# Substitutions in a minibinder against a Clostridium Gfo/Idh/MocA family protein

Target, a Gfo/Idh/MocA family protein from Clostridium: MIKWGIIAPGSIANAFAKEVKNTKDGILSAVYGRNEDKTKEFAKIHKIDKYYSDIDEFLKDEDIDAVYIATPHNVHMEYAKKCVKAKKHILCEKSFSYNYKTGKEVIDLAKEYNVFSWMFWHTPVIQELERLRQEDCREFKA

Starting binder: NEYKRYRKNFKAAMKMIAAFARLRKAKKISEKAYKKALEKANKIVDEFLEAEEKDEEIDVDKIDEKFQQILRAAQ

Backbone model:
Amino acid sequence: MIKWGIIAPGSIANAFAKEVKNTKDGILSAVYGRNEDKTKEFAKIHKIDKYYSDIDEFLKDEDIDAVYIATPHNVHMEYAKKCVKAKKHILCEKSFSYNYKTGKEVIDLAKEYNVFSWMFWHTPVIQELERLRQEDCREFKA
Amino acid sequence: NEYKRYRKNFKAAMKMIAAFARLRKAKKISEKAYKKALEKANKIVDEFLEAEEKDEEIDVDKIDEKFQQILRAAQ
Repeated sequence: MIKWGIIAPGSIANAFAKEVKNTKDGILSAVYGRNEDKTKEFAKIHKIDKYYSDIDEFLKDEDIDAVYIATPHNVHMEYAKKCVKAKKHILCEKSFSYNYKTGKEVIDLAKEYNVFSWMFWHTPVIQELERLRQEDCREFKA
Repeated sequence: NEYKRYRKNFKAAMKMIAAFARLRKAKKISEKAYKKALEKANKIVDEFLEAEEKDEEIDVDKIDEKFQQILRAAQ
């Protein structure tokens, strides 16, 4: 059974948490977020045992196998690279402004660290995700 | 509808990540076999990104078939 970590709480992260519960292959193990109170509440709602407000402590948690990156698109690649260097598998949604060169950097890093990375998008769903991501981005920047 | 296709593709991605995580944790295949399977899978992801840059239509079911073949060959 695969143990998932989440970076960071928000509407996209809620959708992911719901999908993990629909699978037989994984459970939610940890969540990271800069806002401790919001992160603790997210963990409580989704019955996640561990929450972190220090990214390094989150990444040192050996119980986390893979990480879903639910941050705004402007910081996706930064968190993706950190997770890959910590030898975590990653799942990250591609933003509308995604480009091949940036995605290639993450894929090449994943090869170096022997982890699997996946990025995807779908046009009709992207409009809904962009609306949700803009909500998270405003809150994240503030 | 498109939302259902998105969820199908999302579940497929989660399934593949879980498969590779299990292969690494179980240690029932050699490190060499794991790295070879991972290299093939990451190459498919790279091909997917190239196809999208060219605005080419992407057949997710064909990609999933390729992933399943990689997993079977590794075991």

All structures and all gains or losses in binding described here are computed, not measured.

## Along the binder's first two helices

How does Ala18Glu + Asp46Asn in the binder affect complex formation?

Prediction: Complex formation is favoured, and this variant becomes the parent sequence. Ala18 touches only target Ile2, whereas Glu18 also hydrogen-bonds to target Trp4 and Thr23, despite the nearby negative Asp25. Asn46 gives up a salt bridge to target Lys104 and a hydrogen bond to Tyr100. The new bonds may outweigh these losses.

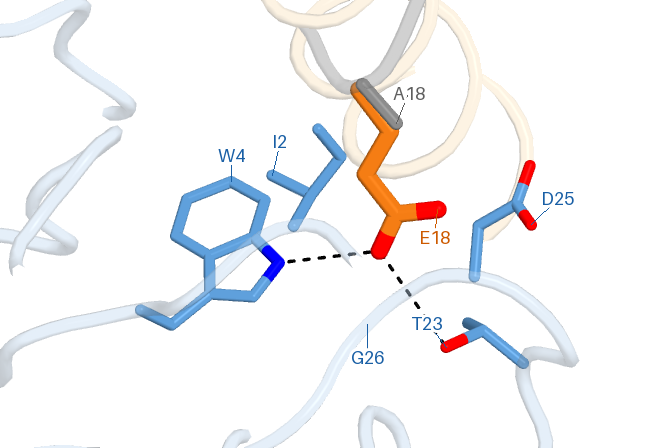
Ala18Glu, with the old side chain gray, the new one orange, and target residues including Trp4, Thr23 and Asp25 blue. These views use one predicted model apiece and draw its polar contacts as dashes; the text follows the consensus of the predictions, so the two can differ.

Is the Ala13Gly + Leu49Phe variant a better binder than the parent sequence?

Prediction: Yes, it is expected to bind better, and both substitutions are kept. Leu49 meets only target Tyr100, while the larger Phe49 also reaches Lys94, Tyr98, Gly103 and Ile107, plausibly filling that surface better. Gly13 loses most of alanine's contact with target Trp118 and Phe120.

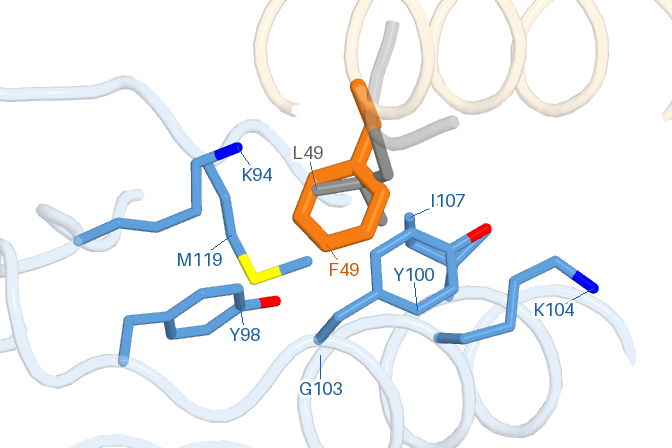
Leu49Phe among target Tyr98, Tyr100 and Ile107.

Would swapping the parent sequence for Ala21Phe + Arg22Leu + Glu53Asp improve our hit?

Prediction: No, it is a large setback. In the parent sequence, Ala21 rests against target Ile2, Arg22 pairs with target Asp25, and Glu53 touches target Tyr100. The variant cannot be placed reliably, so crowding and a lost salt bridge are only possible causes.

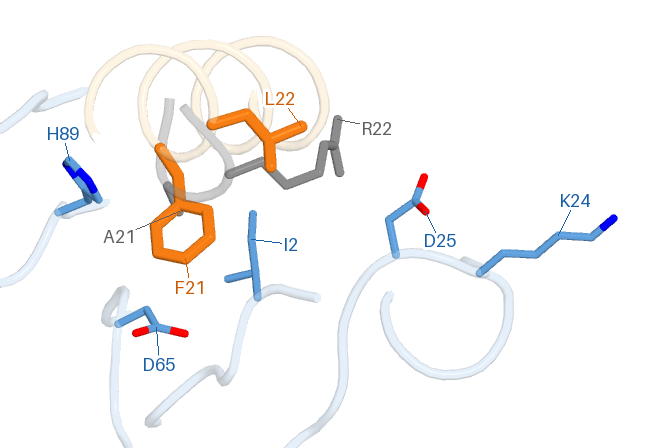
Ala21Phe + Arg22Leu near target Ile2 and Asp25.

What does Tyr6His + Ile17His do to complex formation?

Prediction: It is strongly disfavoured, and no dependable complex emerges. The original Tyr6 hydrogen-bonds to target Glu93, and Ile17 lies among target Trp4, Ile90, Phe116 and Trp118. Polar histidine may suit that hydrophobic setting poorly.

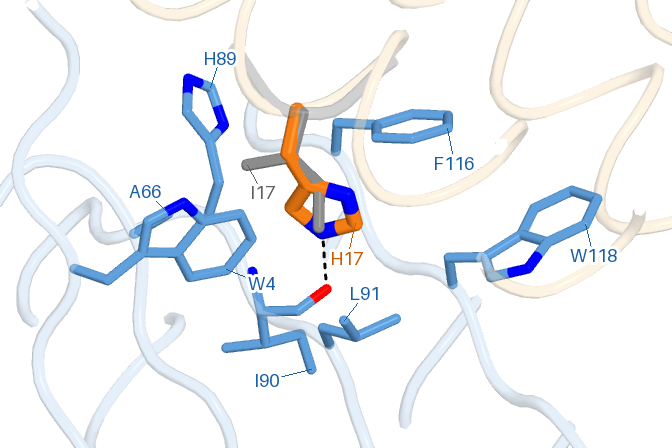
Ile17His among target Trp4, His89 and Phe116.

Does Met14Glu + Leu38Glu + Glu53Arg make a better binder?

Prediction: No, a far poorer one is expected, with no settled binding arrangement. In the parent sequence, Met14 contacts target Phe16, Glu19 and Val20, and Leu38 covers target Asn114, Val115 and Phe116. Burying carboxylates there is probably costly, though Arg53 may also contribute.

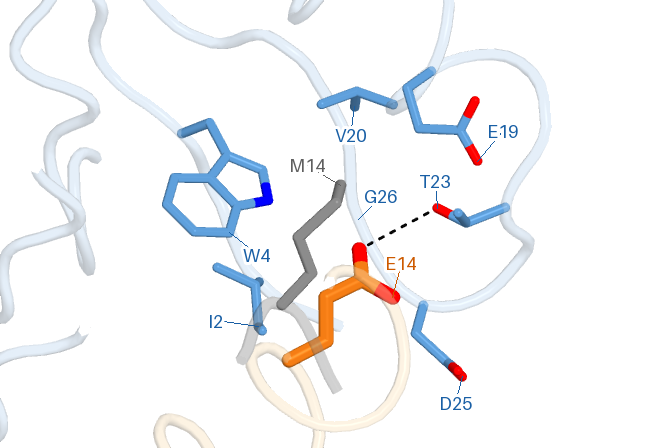
Met14Glu near target Trp4, Glu19 and Val20.

Would moving to Tyr6Thr + Arg24Asp + Tyr34Glu improve our hit?

Prediction: No, it is a major setback. All three original side chains make hydrogen bonds: Tyr6 to target Glu93, Arg24 to target His89 and the Lys87 backbone, and Tyr34 to the target's Asn114 backbone. Shorter replacements may not reach, but their placement is too uncertain to tell.

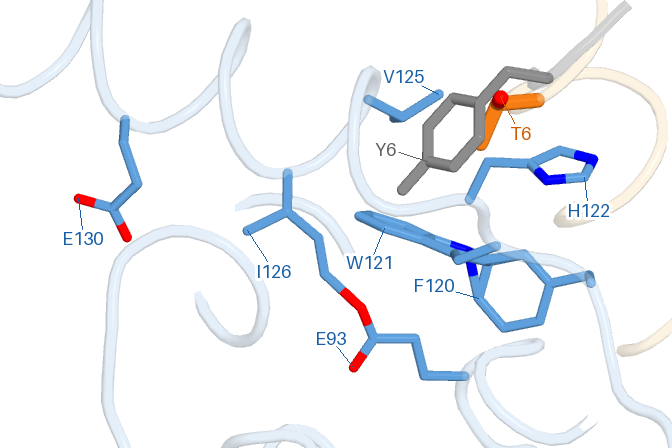
Tyr6Thr near target Glu93, Phe120 and His122.

## Around the target's aromatic stretch, Phe116 to Trp121

What outcome do you predict for complex formation with Ala21Gln + Asn42Arg + Val45Asn?

Prediction: It is strongly disfavoured. Gln21 adds hydrogen bonds to target Asp65 and His89, but Arg42 brings positive charge beside target Lys111. Asn45 trades valine's contact with target Phe116 for Trp118 and a Met119 backbone bond, and binder Glu18 loses target Trp4. Repulsion and lost packing may outweigh the added bonds.

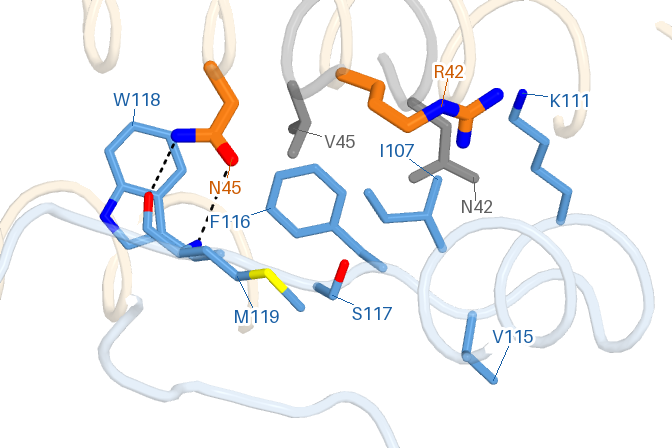
Asn42Arg + Val45Asn near target Lys111, Phe116 and Met119.

Is the Tyr34Arg + Glu52Trp version a better binder?

Prediction: No, it is modelled as poorer. Tyr34 and Glu52 hydrogen-bond to the target backbone at Asn114 and Trp121, respectively, and neither replacement holds a lasting contact. The binder shifts, and its Leu38 leaves target Asn114 and Val115.

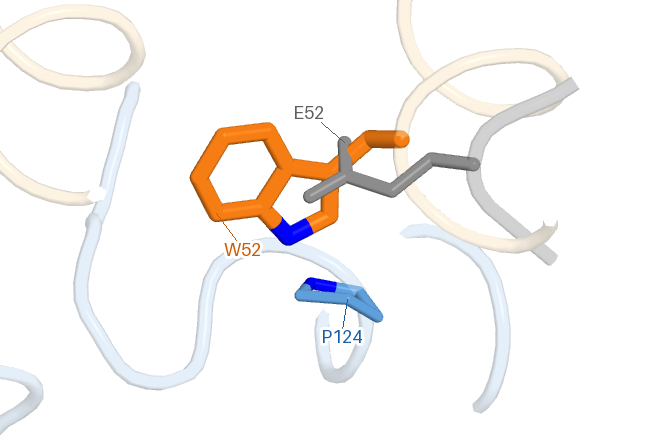
Glu52Trp near target Pro124, with the old binder laid onto the new pose.

Would adopting Asn9Gln + Met16Leu + Phe20Gln improve our hit?

Prediction: No, it is a setback. Gln9 adds hydrogen bonds to target Trp118 and Trp121, Leu16 gains target Trp118, and Gln20 still touches target Phe116. These contacts do not explain the decline, although glutamine may cover an aromatic ring less well than phenylalanine.

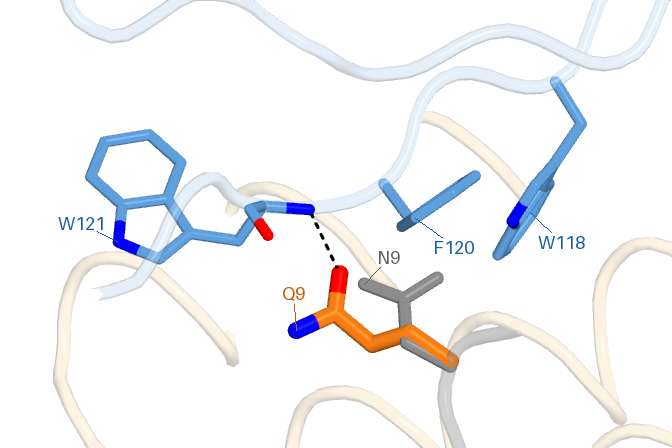
Asn9Gln beside target Trp118, Phe120 and Trp121.

How does complex formation respond to Gly13Leu + Glu52Tyr?

Prediction: It is strongly disfavoured. Leu13 reaches target Trp118 and Phe120, while binder Phe10 and Ile17 lose contacts, so the added bulk may unsettle the first helix. Tyr52 gains target Phe96 and Phe120 but forfeits glutamate's bond to the Trp121 backbone.

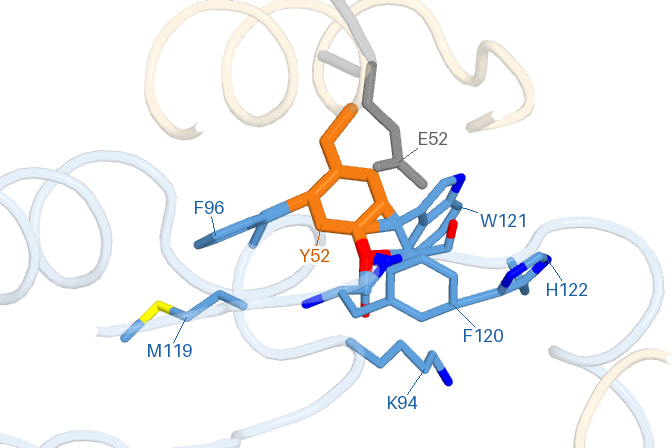
Glu52Tyr among target Phe96, Phe120 and Trp121.

Does Tyr6His + Gln69Glu bind better than the parent sequence?

Prediction: Yes, better binding is expected, and both substitutions are carried forward. His6 loses tyrosine's bond to target Glu93 and lies against Trp121 and Ile126, while binder position 69 stays off the interface. New hydrogen bonds elsewhere may help, from Arg24 to the target's Asp65 backbone and from Asn46 to target Lys104. Tolerance of His6 suggests that Ile17His drives the earlier loss.

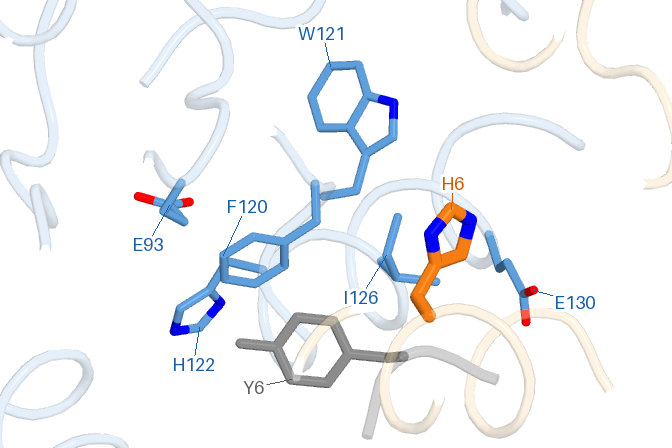
Tyr6His near target Glu93, Trp121 and Ile126.

Would switching to Glu2Tyr + Leu38Gln + Phe49Val improve our hit?

Prediction: No, it is a large setback. Val49 contacts target Phe120 and Trp121 instead of the patch around Tyr98, Tyr100 and Ile107. Gln38 bonds to the target's Val115 backbone but loses leucine's packing, and Tyr2 finds no stable partner. Lost hydrophobic coverage is a likely cause.

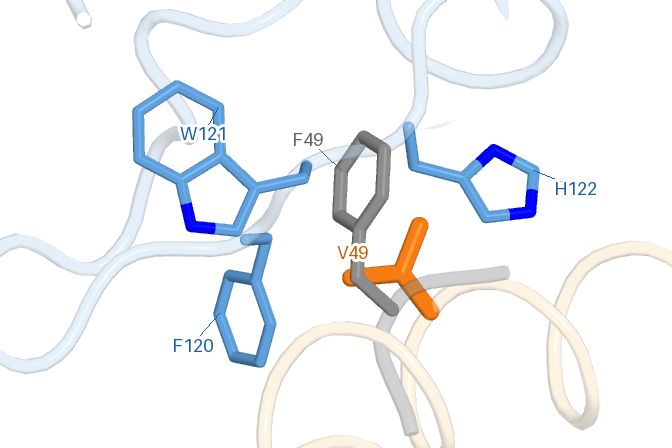
Phe49Val near target Phe120, Trp121 and His122, with the old binder laid onto the new pose.

## The target's helices and neighbouring strands

What is the effect of Glu2Arg + Arg7Lys on complex formation?

Prediction: It is disfavoured. Arg2 removes a negative charge near target Glu130 but gains no lasting contact. Lys7 only grazes target Glu19, where arginine forms a salt bridge, which may explain the decline.

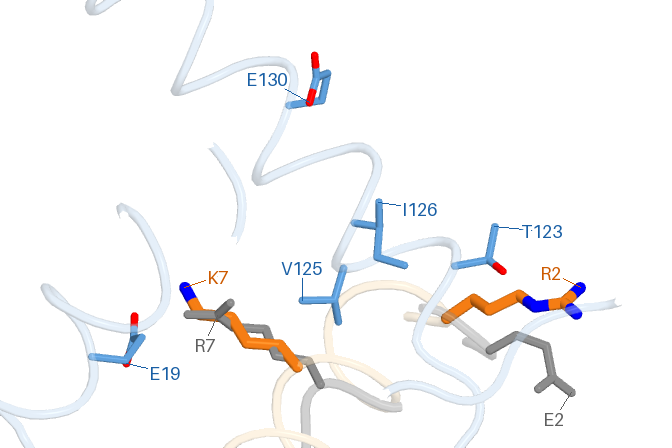
Glu2Arg + Arg7Lys with target Glu19 and Glu130.

Is Ala41Arg + Phe48Met + Glu50Asp a better binder than the parent sequence?

Prediction: No, it is computed to be far poorer. Arg41 and Met48 retain contact with target Phe116 and Trp118, respectively, but the shorter Asp50 loses both packing and a hydrogen bond with target Tyr100. That loss, or a bulky charge beside target Phe116, could be responsible.

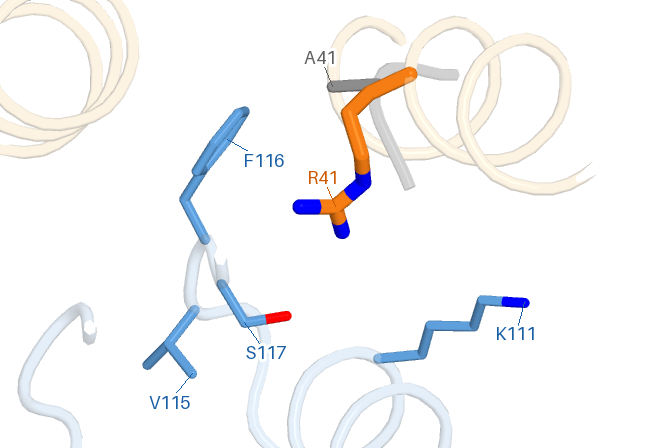
Ala41Arg near target Lys111, Val115 and Phe116.

Would replacing the parent sequence with Glu50Lys + Phe67Ser improve our hit?

Prediction: No, it is a step back. Lys50 still touches target Tyr100 but loses the hydrogen bond. On the third helix, Ser67 gives up nearly all of phenylalanine's contact with target Phe116 and Trp118. Either loss may matter.

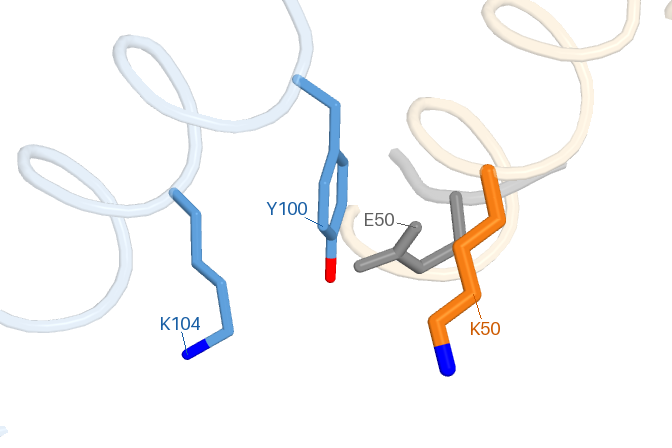
Glu50Lys beside target Tyr100 and Lys104.

How does Glu18Phe + Val45Ile + Glu52Ala affect complex formation?

Prediction: It is disfavoured. Phe18 cannot make glutamate's hydrogen bonds to target Trp4 and Thr23, and Ala52 loses a salt bridge to target Lys94. Added packing, including Ile45 against target Ile107, apparently does not compensate.

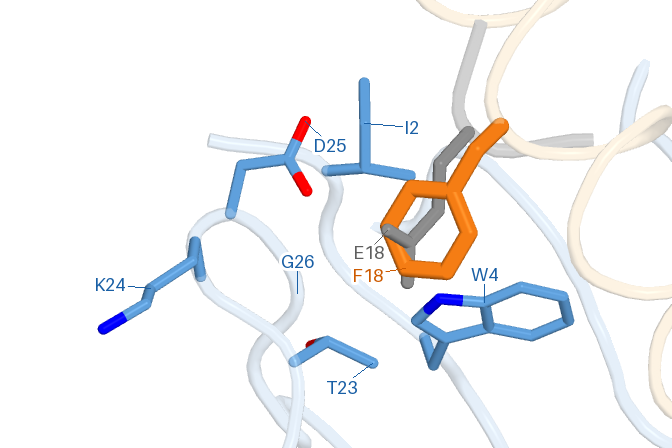
Glu18Phe among target Ile2, Trp4 and Thr23.

Is the Ile17Val + Leu38Tyr + Glu53Ile version a better binder?

Prediction: No, weaker binding is expected. Val17 loses target Ile90 and Leu91, while Tyr38 adds hydrogen bonds to the target backbone. Ile53 drops glutamate's bonds to target Lys94 and Tyr98, and binder Glu52 also loses its bridge to that lysine, so a weakened polar network may be to blame.

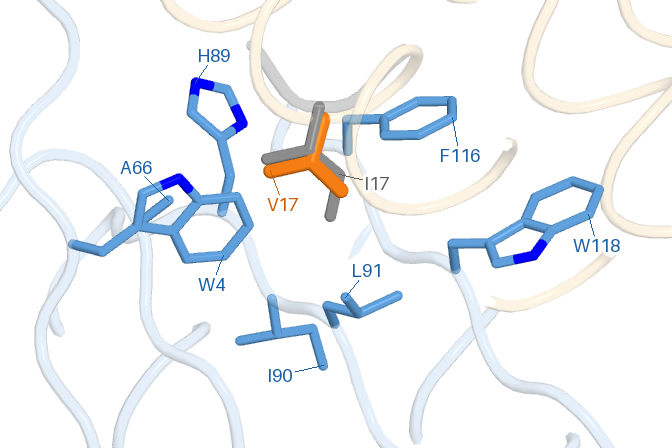
Ile17Val among target Trp4, Ile90, Leu91 and Phe116.

Would changing to Lys15Arg + Ala26Asn + Asn46Glu improve our hit?

Prediction: Yes, it is an improvement and becomes the parent sequence. Where Asn46 hydrogen-bonds to target Lys104, Glu46 forms salt bridges with target Lys104 and Lys111, despite nearby Asp108. Binder positions 15 and 26 make no lasting target contact, so Glu46 is the likeliest contributor, though it is not tested alone.

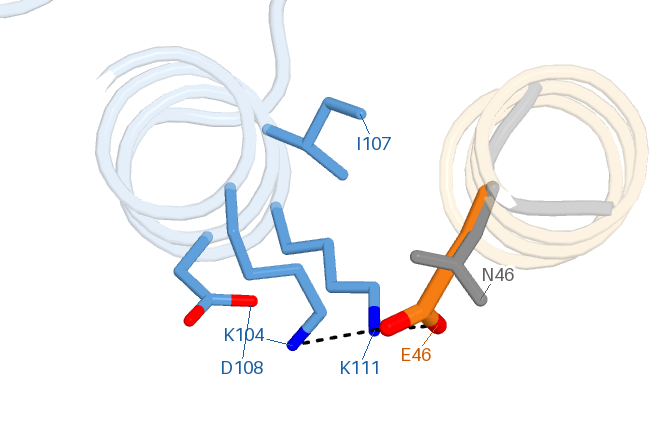
Asn46Glu near target Lys104, Asp108 and Lys111.

What outcome do you predict for complex formation with Phe10Met + Met16Ser + Ile17Ala?

Prediction: It is favoured, and all three substitutions are kept. Met10 retains target Phe16, Glu19, Tyr68 and Phe120, but both it and Ala17 lose target Leu91, and Ser16 loses target Trp118. These losses do not explain the gain. Smaller side chains may let the helix settle differently, since binder His6 now hydrogen-bonds to target Glu93.

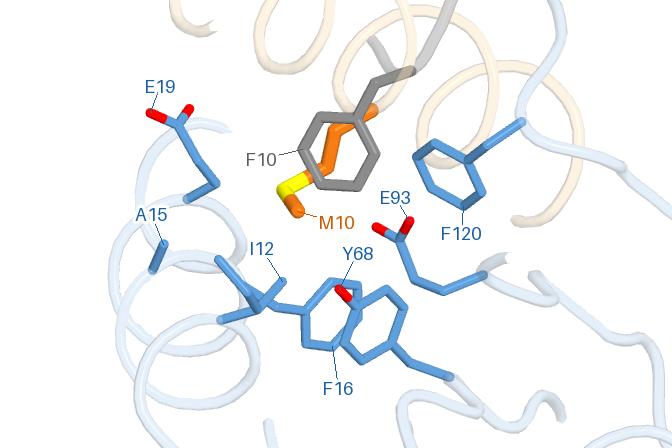
Phe10Met among target Phe16, Tyr68 and Phe120.

## The whole interface

This last variant is the best overall and is predicted to bind far better than the start, with a confidently modelled interface. It carries Tyr6His + Phe10Met + Ala13Gly + Lys15Arg + Met16Ser + Ile17Ala + Ala18Glu + Ala26Asn + Asp46Glu + Leu49Phe + Gln69Glu.

Final binder: NEYKRHRKNMKAGMRSAEAFARLRKNKKISEKAYKKALEKANKIVEEFFEAEEKDEEIDVDKIDEKFQEILRAAQ

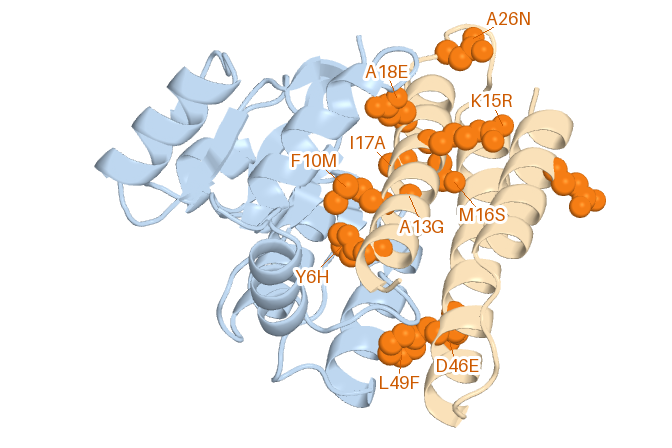
The final complex, with the target pale blue, the binder pale orange, and side chains that differ from the start as orange spheres.

Because substitutions come in groups, preferences at single positions are inferences. On the binder's first helix, the predictions favour nonpolar side chains at 10 and 14 against target Phe16, with small residues at 13 and 17 facing the target's strands. On the other helices, they favour Leu38 and Phe67 over target Phe116, and Phe49 on the target patch around Tyr100 and Ile107.

Around this core, the predictions favour polar side chains long enough to reach their target partners: Arg7 for Glu19, Glu18 for Trp4 and Thr23, Arg22 for Asp25, Arg24 for His89, Tyr34 for Asn114, Glu46 for Lys104 and Lys111, Glu50 for Tyr100, and Glu52 for Lys94.

They disfavour bulk at binder positions 13 and 21, histidine at 17, negative charge at 14 and 38, positive charge at 42, and small replacements for the rings at 49 and 67. Extra hydrogen bonds alone do not ensure better predicted binding, particularly when existing packing or charge pairs are lost.